Swaps in a minibinder against a Streptomyces VapC family toxin

The target is a type II toxin-antitoxin system VapC family toxin from Streptomyces.

Target sequence: MRVLLDHTCIRALAEGDDFLNGLYVEASYGHAEIVIPALSATVADRDKPGAGADILGRRFTTVADFTHAHALVAGSWRQADWRILHPAAALIVARQTGDDAALLSLDTDLYAGTGVSPLNPMSS

Starting binder sequence: MKFTKKEMKEFLKMIASSDNKRLAKIAKEIIKELEESKSGDSENAETMFKLLLIFYRYYKRRKK

A model of the two together, with the target as the first chain:
Amino acid sequence: MRVLLDHTCIRALAEGDDFLNGLYVEASYGHAEIVIPALSATVADRDKPGAGADILGRRFTTVADFTHAHALVAGSWRQADWRILHPAAALIVARQTGDDAALLSLDTDLYAGTGVSPLNPMSS
Amino acid sequence: MKFTKKEMKEFLKMIASSDNKRLAKIAKEIIKELEESKSGDSENAETMFKLLLIFYRYYKRRKK
């Protein structure tokens, strides 16, 4: 199963969130594949310096490029926040190709108008 | 792994009533997604459920 992290989760993982560290541990056992949209690492680094660089250097993650297929999907959204274009498009494209994929976000309201409903792993 | 909607709701209700507040909140969010899903939206709820199982397995391994 592929688990995409957006900038909010990348930042939270860099800050030591227990749930997201637990997911990373499970990825190290091969129970999940953590997928980092490259542009989400950029957003995270701008929000918390070093958070993006940290996630991009980790062993048990996969970095996804922003492709023209992602661009076509994201281009259909008129008012979507620029920070979530990559993770939202990546989820849609992954599911269109039959991949078993989910998206985590601490700010699920950002995805309004995309047709994507991320899971918030936080209690608050 | 395949679960019926009923099987998913039964497990989610058990987790929602547990003393782990973070897992319980996630379980409640997934129940809401299952109940609000339109035809064709079951995929999102099913992937969220698989994620919950990953988190549950992690916490169960940490507990003695």

All structures and binding effects described here come from calculation rather than experiment.

1. What does Y58K, in the binder's third helix, do to the complex? Prediction: The swap destabilizes it. In the starting design, Y58 lies against G22, V25 and E26 on a target helix. The lysine mutant yields no reliable bound structure, so its contacts cannot be read. Glycine leaves an open patch on a helix surface, which a broad ring probably covers better than a thin, charged chain. The starting design remains the template, the best design so far and the one on which the next mutant is built.

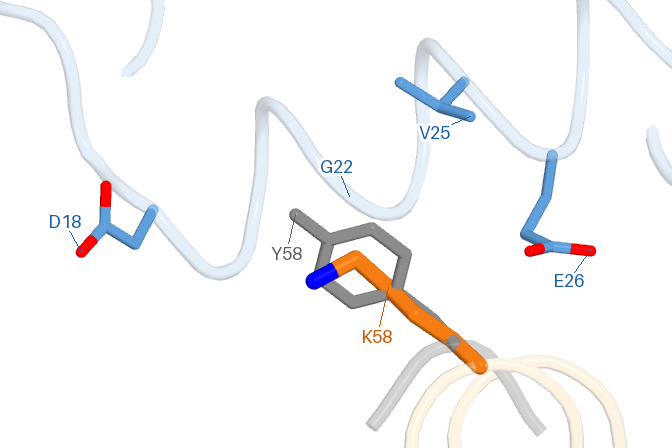
Y58K near target D18, G22, V25 and E26, with the old side chain in gray, the new one in orange and target residues in blue. Dashes in these pictures mark polar contacts in a single prediction; only those that persist from model to model count as bonds in the text.

2. How does K25I/Y59H, which alters the binder's second and third helices, compare with the template? Prediction: Stability is about the same. K25 rests on S123 at the target's C-terminal end, and isoleucine touches both S123 and S124. Y59 leans on target F19, whereas histidine finds no lasting partner. Elsewhere, binder I54 reaches target M1, and binder E43 loses its salt bridge to target R95. The swaps may each matter little, or they may offset each other. Neither is kept.

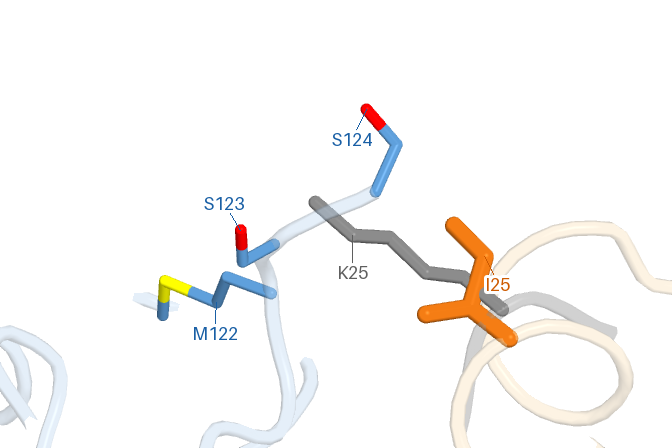
K25I beside target M122, S123 and S124.

3. What follows from I54D, in the binder's third helix? Prediction: This mutant is disfavored by the calculation. I54 sits against target E26, and with aspartate in its place the binder has no dependable modelled position. The likely trouble is that a greasy side chain has become a short, negatively charged one right beside a glutamate, trading packing for repulsion. The template keeps I54.

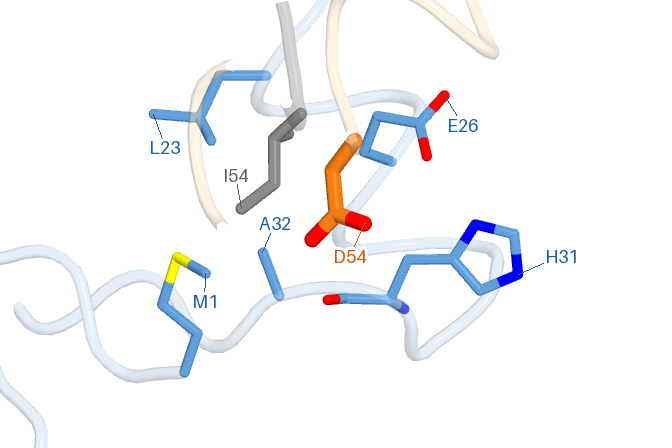
I54D among target M1, L23, E26, H31 and A32.

4. How does the complex respond to M48K/L51V, a pair of swaps one turn apart in the third helix? Prediction: It is strongly stabilized. M48 only rests on target L119. Lysine keeps that contact, lies along target P118, and hydrogen bonds to S117 and to the backbone of S117 and P118. This suits a loop, whose backbone carbonyls are often free to accept hydrogen bonds. L51 touches target M1, V3, A102, L104 and L119, while the smaller valine keeps just M1 and L119.

The neighbors shift too. Binder R22, I54 and F55 gain contacts with target M122, L23 and P121, respectively, while binder I26 leaves target L119 and binder E43 leaves target R95. A smaller residue at 51 may let the helix settle differently, but neither swap can be credited alone. Both enter the template.

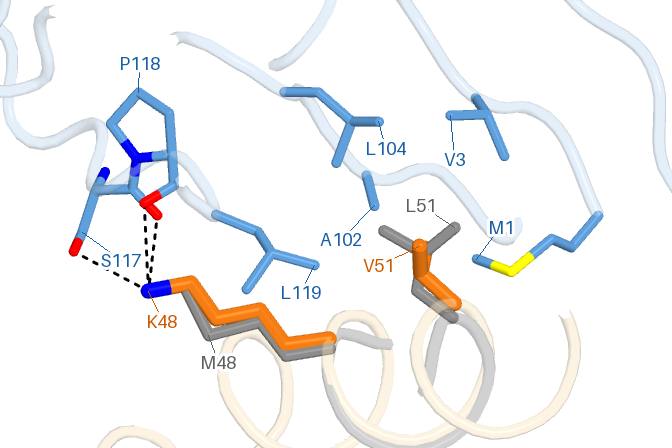
M48K/L51V with target M1, V3, A102, L104, S117, P118 and L119.

5. What is the effect of I54F/Y58R, farther along the same helix? Prediction: The pair is strongly disfavored. In the template, I54 touches target M1, L23 and E26. Phenylalanine keeps M1 and E26 but gives up L23 for H31 and A32. Arginine at 58 retains only target G22, losing the tyrosine's contacts with V25 and E26, and forms no salt bridge with that glutamate. Binder I26 also parts from target F19, and binder R61 from target Y29. The result agrees with Y58K in suggesting that a positive charge cannot replace the ring, although I54F may share the blame. Both swaps are discarded.

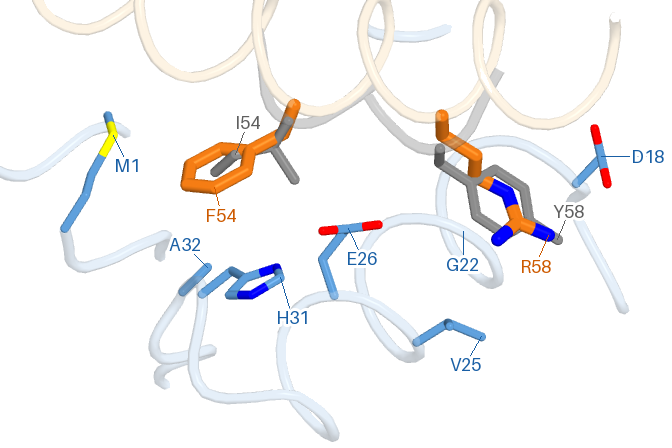
I54F/Y58R facing target M1, G22, V25, E26, H31 and A32.

6. Where does R22M/I26H, in the binder's second helix, leave the complex? Prediction: It is greatly destabilized. The template's R22 forms a salt bridge with target D17, hydrogen bonds to the backbone of P121, and lies against F19 and M122. Binder I26 covers target F19 and P121. The mutant gives no trustworthy bound arrangement. Methionine cannot supply arginine's polar bonds, and histidine brings polarity to a hydrophobic patch, so either swap could plausibly do harm. The template stands.

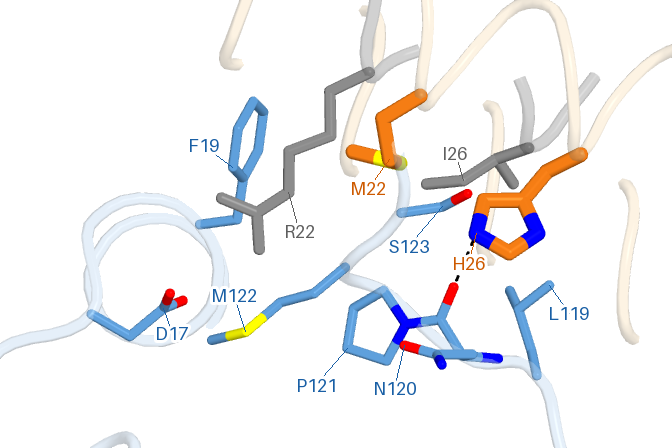
R22M/I26H near target D17, F19, P121 and M122.

7. What happens with Y58L, which puts an aliphatic side chain in place of the ring? Prediction: The calculation disfavors it. Leucine touches target G22 but misses V25 and E26. Among other shifts, binder I26 moves from target F19 to L119, binder T47 trades its hydrogen bond with target R95 for one with D100, and binder R61 loses target Y29. Since lysine, arginine and leucine all appear in disfavored mutants, the position seems to need tyrosine's breadth, and hydrophobicity alone is not enough. Y58 stays.

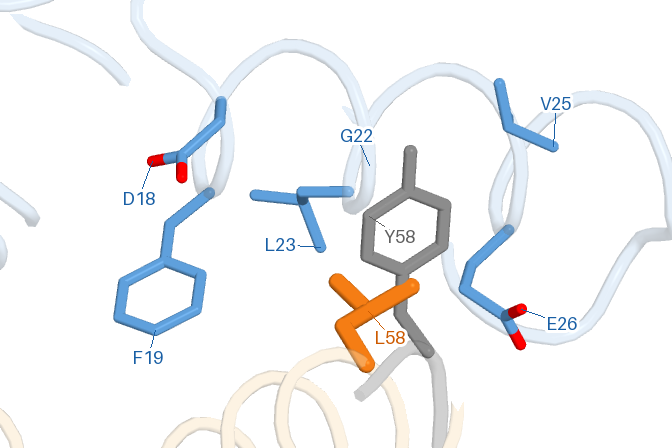
Y58L opposite target G22, V25 and E26.

8. How does R22Y/T47M, with a swap in each of the second and third helices, fare? Prediction: Stability is essentially unchanged. Tyrosine at 22 gives up the salt bridge with target D17 and the contact with M122, but it rests on F19 and P121 and still hydrogen bonds to the P121 backbone. T47 hydrogen bonds to target R95 and touches A101, whereas methionine spreads across M1, R95, D100 and A101 without that bond. Binder Y59 gains target F19, while binder L23 and I26 lose it, and I26 also loses P121. New packing may balance what is lost. The pair is not carried forward.

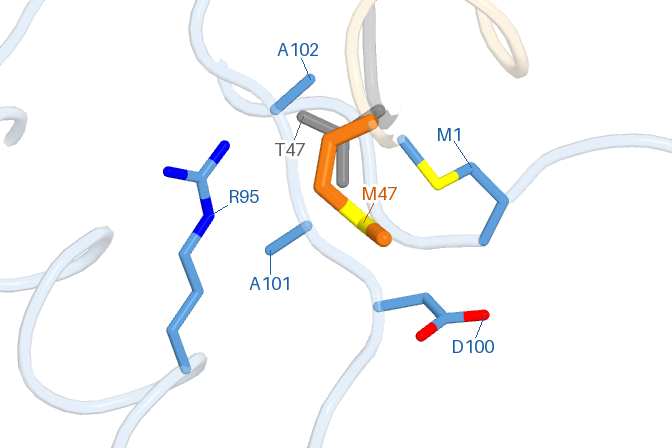
T47M with target M1, R95, D100, A101 and A102.

9. What does T47A do on its own? Prediction: It stabilizes the complex. Alanine drops the threonine's hydrogen bond to target R95 and its contact with A101, and sits against A102 instead. Binder E43 and N44 now lie against target R95, while binder V51 loses target M1. Alanine favors a helix more than the beta-branched threonine does, and removing that branch may also help the neighbors fit. A hydrogen bond is therefore not always worth keeping. T47A joins the template.

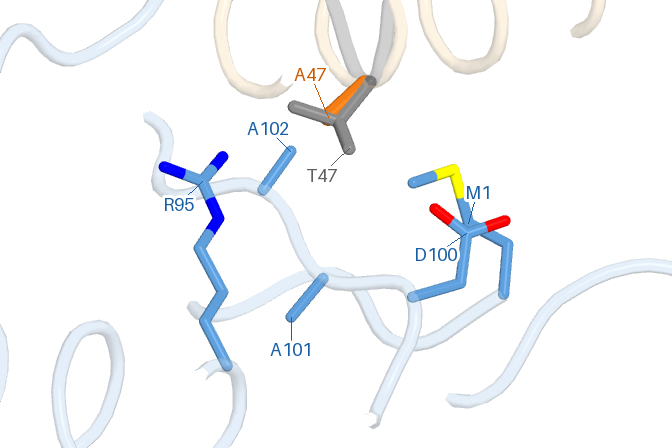
T47A beside target R95, A101 and A102.

10. Does L23E/A47K, which introduces two charged side chains, alter the complex? Prediction: The calculation is about neutral on it. Binder L23 touches target F19, and glutamate there has no regular partner. Lysine at 47 leaves target A102, stretches along R95, D100 and A101, and forms a salt bridge with D100. Binder V51 picks up target F19 and L23, while binder F55 loses target P121 and binder E43 loses target R95. Position 47 evidently has room for a long, flexible chain, though a gain there could be masking a loss at 23. The template is unchanged.

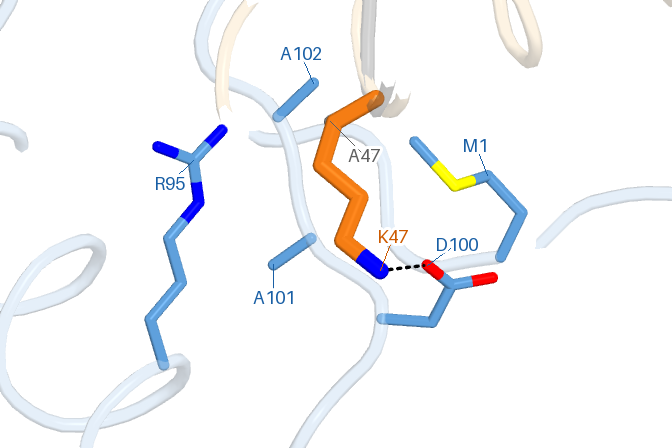
A47K near target R95, D100, A101 and A102.

11. What comes of E29I, in the binder's second helix? Prediction: There is no appreciable change in stability. E29 hydrogen bonds to target S123, which isoleucine only grazes. Binder K25 loses its hydrogen bond to the S123 backbone, and binder R57 gains one to target H31. Polar bonds to an exposed chain end compete with water and are probably worth little. The swap is set aside.

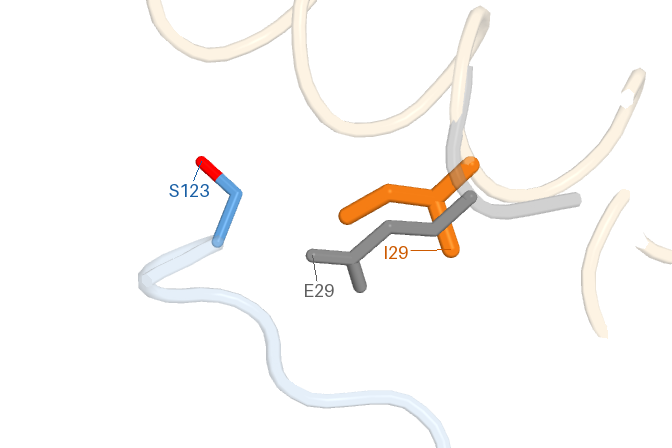
E29I next to target S123.

12. How does R22M behave without a second swap? Prediction: It destabilizes the complex. Methionine lies against target F19, P121 and M122, but both the D17 salt bridge and the hydrogen bond to the P121 backbone are gone. Binder L23 and I26 come away from target F19, and I26 shifts from P121 to L119. The R22Y/T47M mutant also lacked the salt bridge, yet it kept the backbone bond and was neutral. That points to the backbone bond as the more important feature, though T47M clouds the comparison. R22 is retained.

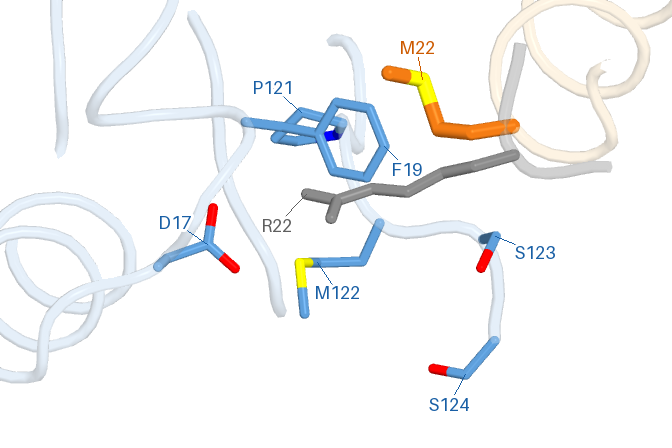
R22M among target D17, F19, P121 and M122.

13. What is the result of D41E, in the binder loop leading into the third helix? Prediction: The complex is about as stable as before. Neither aspartate nor glutamate makes a persistent contact with the target, and the charge is the same. Binder R57 gains a hydrogen bond to target H31 and binder K25 loses one to target S123. The same shifts came with E29I, so they may just reflect variation between models. The template keeps D41.

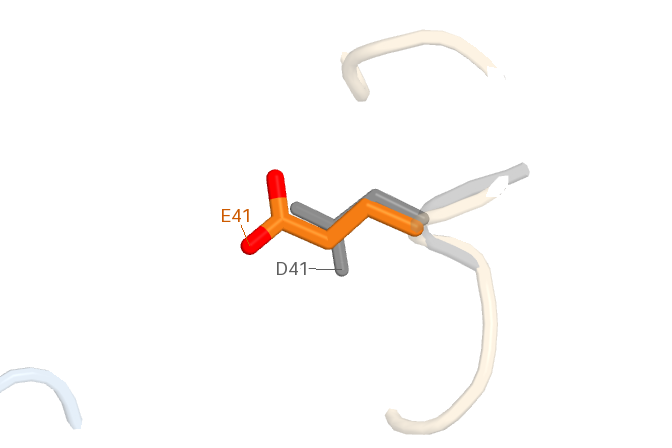
D41E, with no target residue close enough to be drawn.

14. What difference does A47S make? Prediction: It is neither favored nor disfavored to any clear degree. Serine keeps alanine's contact with target A102 and adds hydrogen bonds to D100 and the backbone of A101, while binder V51 regains target M1. The new bonds may only repay the cost of taking a hydroxyl out of water and of serine's weaker preference for helices. Like alanine and lysine, serine lacks threonine's beta branch. Alanine remains in the template.

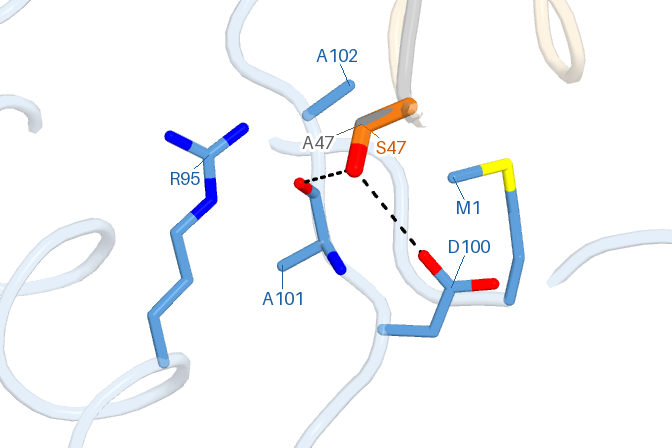
A47S with target D100, A101 and A102.

15. How does the calculation treat V51K, in the middle of the third helix? Prediction: It strongly disfavors the swap. V51 rests on target L119, and the lysine mutant has no convincing bound structure. The earlier leucine showed that this position faces a hydrophobic patch that also includes target V3, A102 and L104. Lysine would probably have to bury its charge there without a partner. V51 stays.

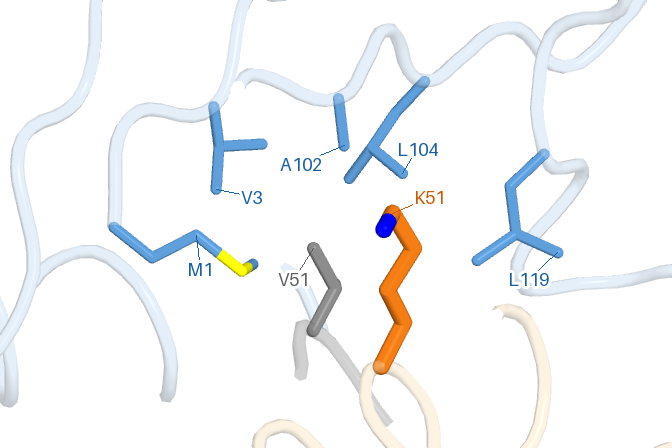
V51K facing target M1, V3, A102, L104 and L119.

16. What does E43T/K48N, early in the third helix, mean for the complex? Prediction: Stability hardly moves. E43 lies against target R95, which threonine merely brushes. Asparagine at 48 keeps contact with target L119 but loses lysine's packing on P118 and its hydrogen bonds to S117 and P118. Binder I26 gains target L119, and binder K25 loses its bond to target S123. Unless E43T compensates, the lysine's bonds appear dispensable, which cautions against crediting them for the gain from M48K/L51V. Neither swap is adopted.

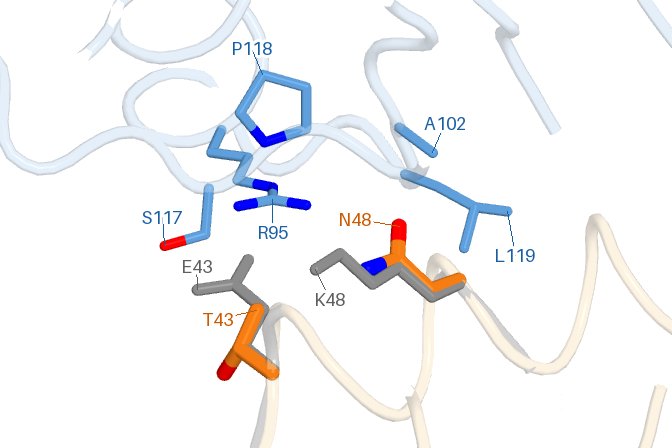
E43T/K48N near target R95, S117, P118 and L119.

17. What is the effect of F55Y, which adds a hydroxyl to a ring in the third helix? Prediction: The swap is favored by the calculation. F55 touches target F19 and P121. Tyrosine keeps F19, exchanges P121 for G22, and hydrogen bonds to target D18. Nearby, binder V51 gains target F19 and L23, and binder I54 gains target M1. The site seems suited to a ring with a polar tip, which can cover hydrophobic surface while reaching a carboxylate at its edge. F55Y goes into the template.

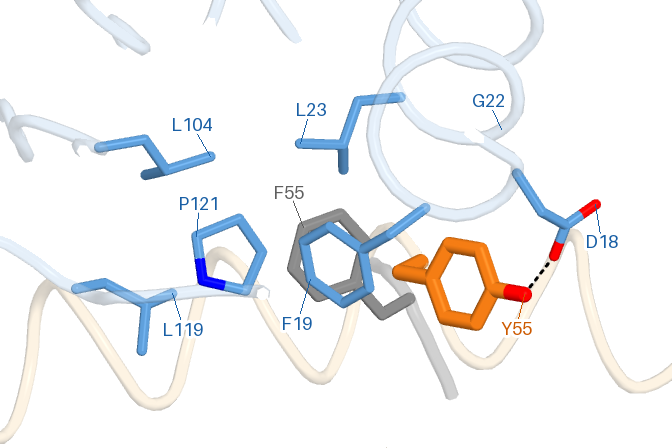
F55Y with target D18, F19, G22 and P121.

18. What does E29M, in the second helix, do to the complex? Prediction: Stability stays much the same. In the current template, E29 has no consistent contact with the target, and methionine only skims target S123. As with isoleucine, the position seems too peripheral for a hydrophobic side chain to bury much surface. The swap is not kept.

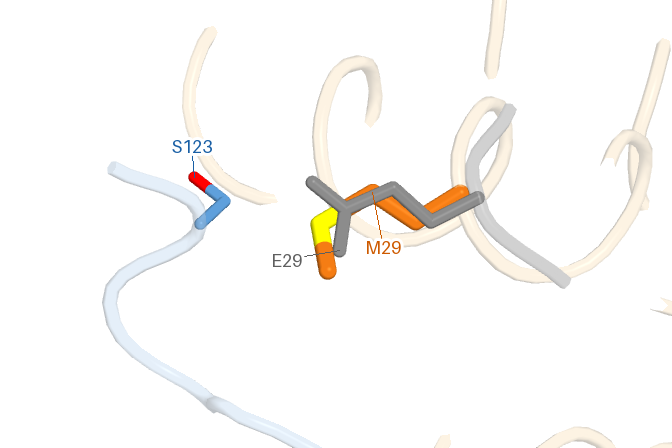
E29M beside target S123.

The best design overall is mutant 17, which carries T47A/M48K/L51V/F55Y. The calculation strongly favors it over the starting design and models its interface with confidence.

Final binder sequence: MKFTKKEMKEFLKMIASSDNKRLAKIAKEIIKELEESKSGDSENAEAKFKVLLIYYRYYKRRKK

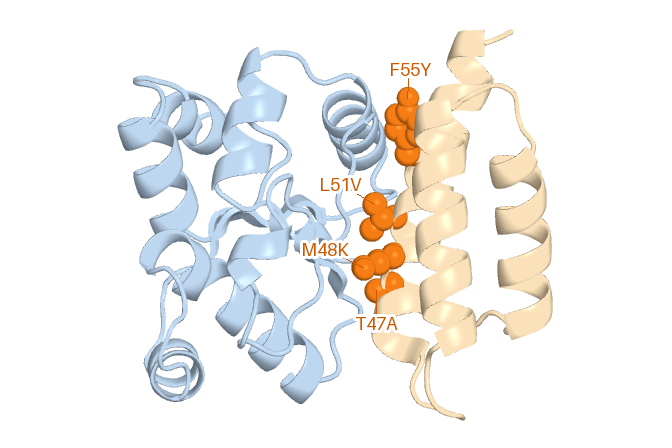
The whole final complex, with the target in pale blue, the binder in pale orange and the side chains that differ from the start as orange spheres.

The predictions favor a binder whose third helix covers the target's hydrophobic surface. Position 51 suits a compact nonpolar side chain, here valine against target F19, L23, L104 and L119. Position 54 suits isoleucine, against target M1, L23, E26 and A32. Tyrosine is preferred at 55, where it lies on target F19 and bonds to D18, and at 58, where it spans target G22, V25 and E26. In the second helix, position 22 appears to need a long side chain that can hydrogen bond to the target's P121 backbone, and arginine adds a salt bridge to D17. Binder I26 covers target F19 and P121, though it was never swapped alone.

At binder position 47, near target A102, alanine is favored over threonine and serine does about as well. Lysine at 48 arrived with valine at 51 in the largest predicted gain, but asparagine seems tolerated there. Binder K50, R61 and R62 form modelled salt bridges with target D100, E26 and D18, respectively, and their value is untested. Swaps at binder positions 25, 29, 41, 43 and 59, alone or in pairs, bring little change. The predictions argue against lysine at 51, aspartate at 54, losing the ring at 58, and methionine at 22.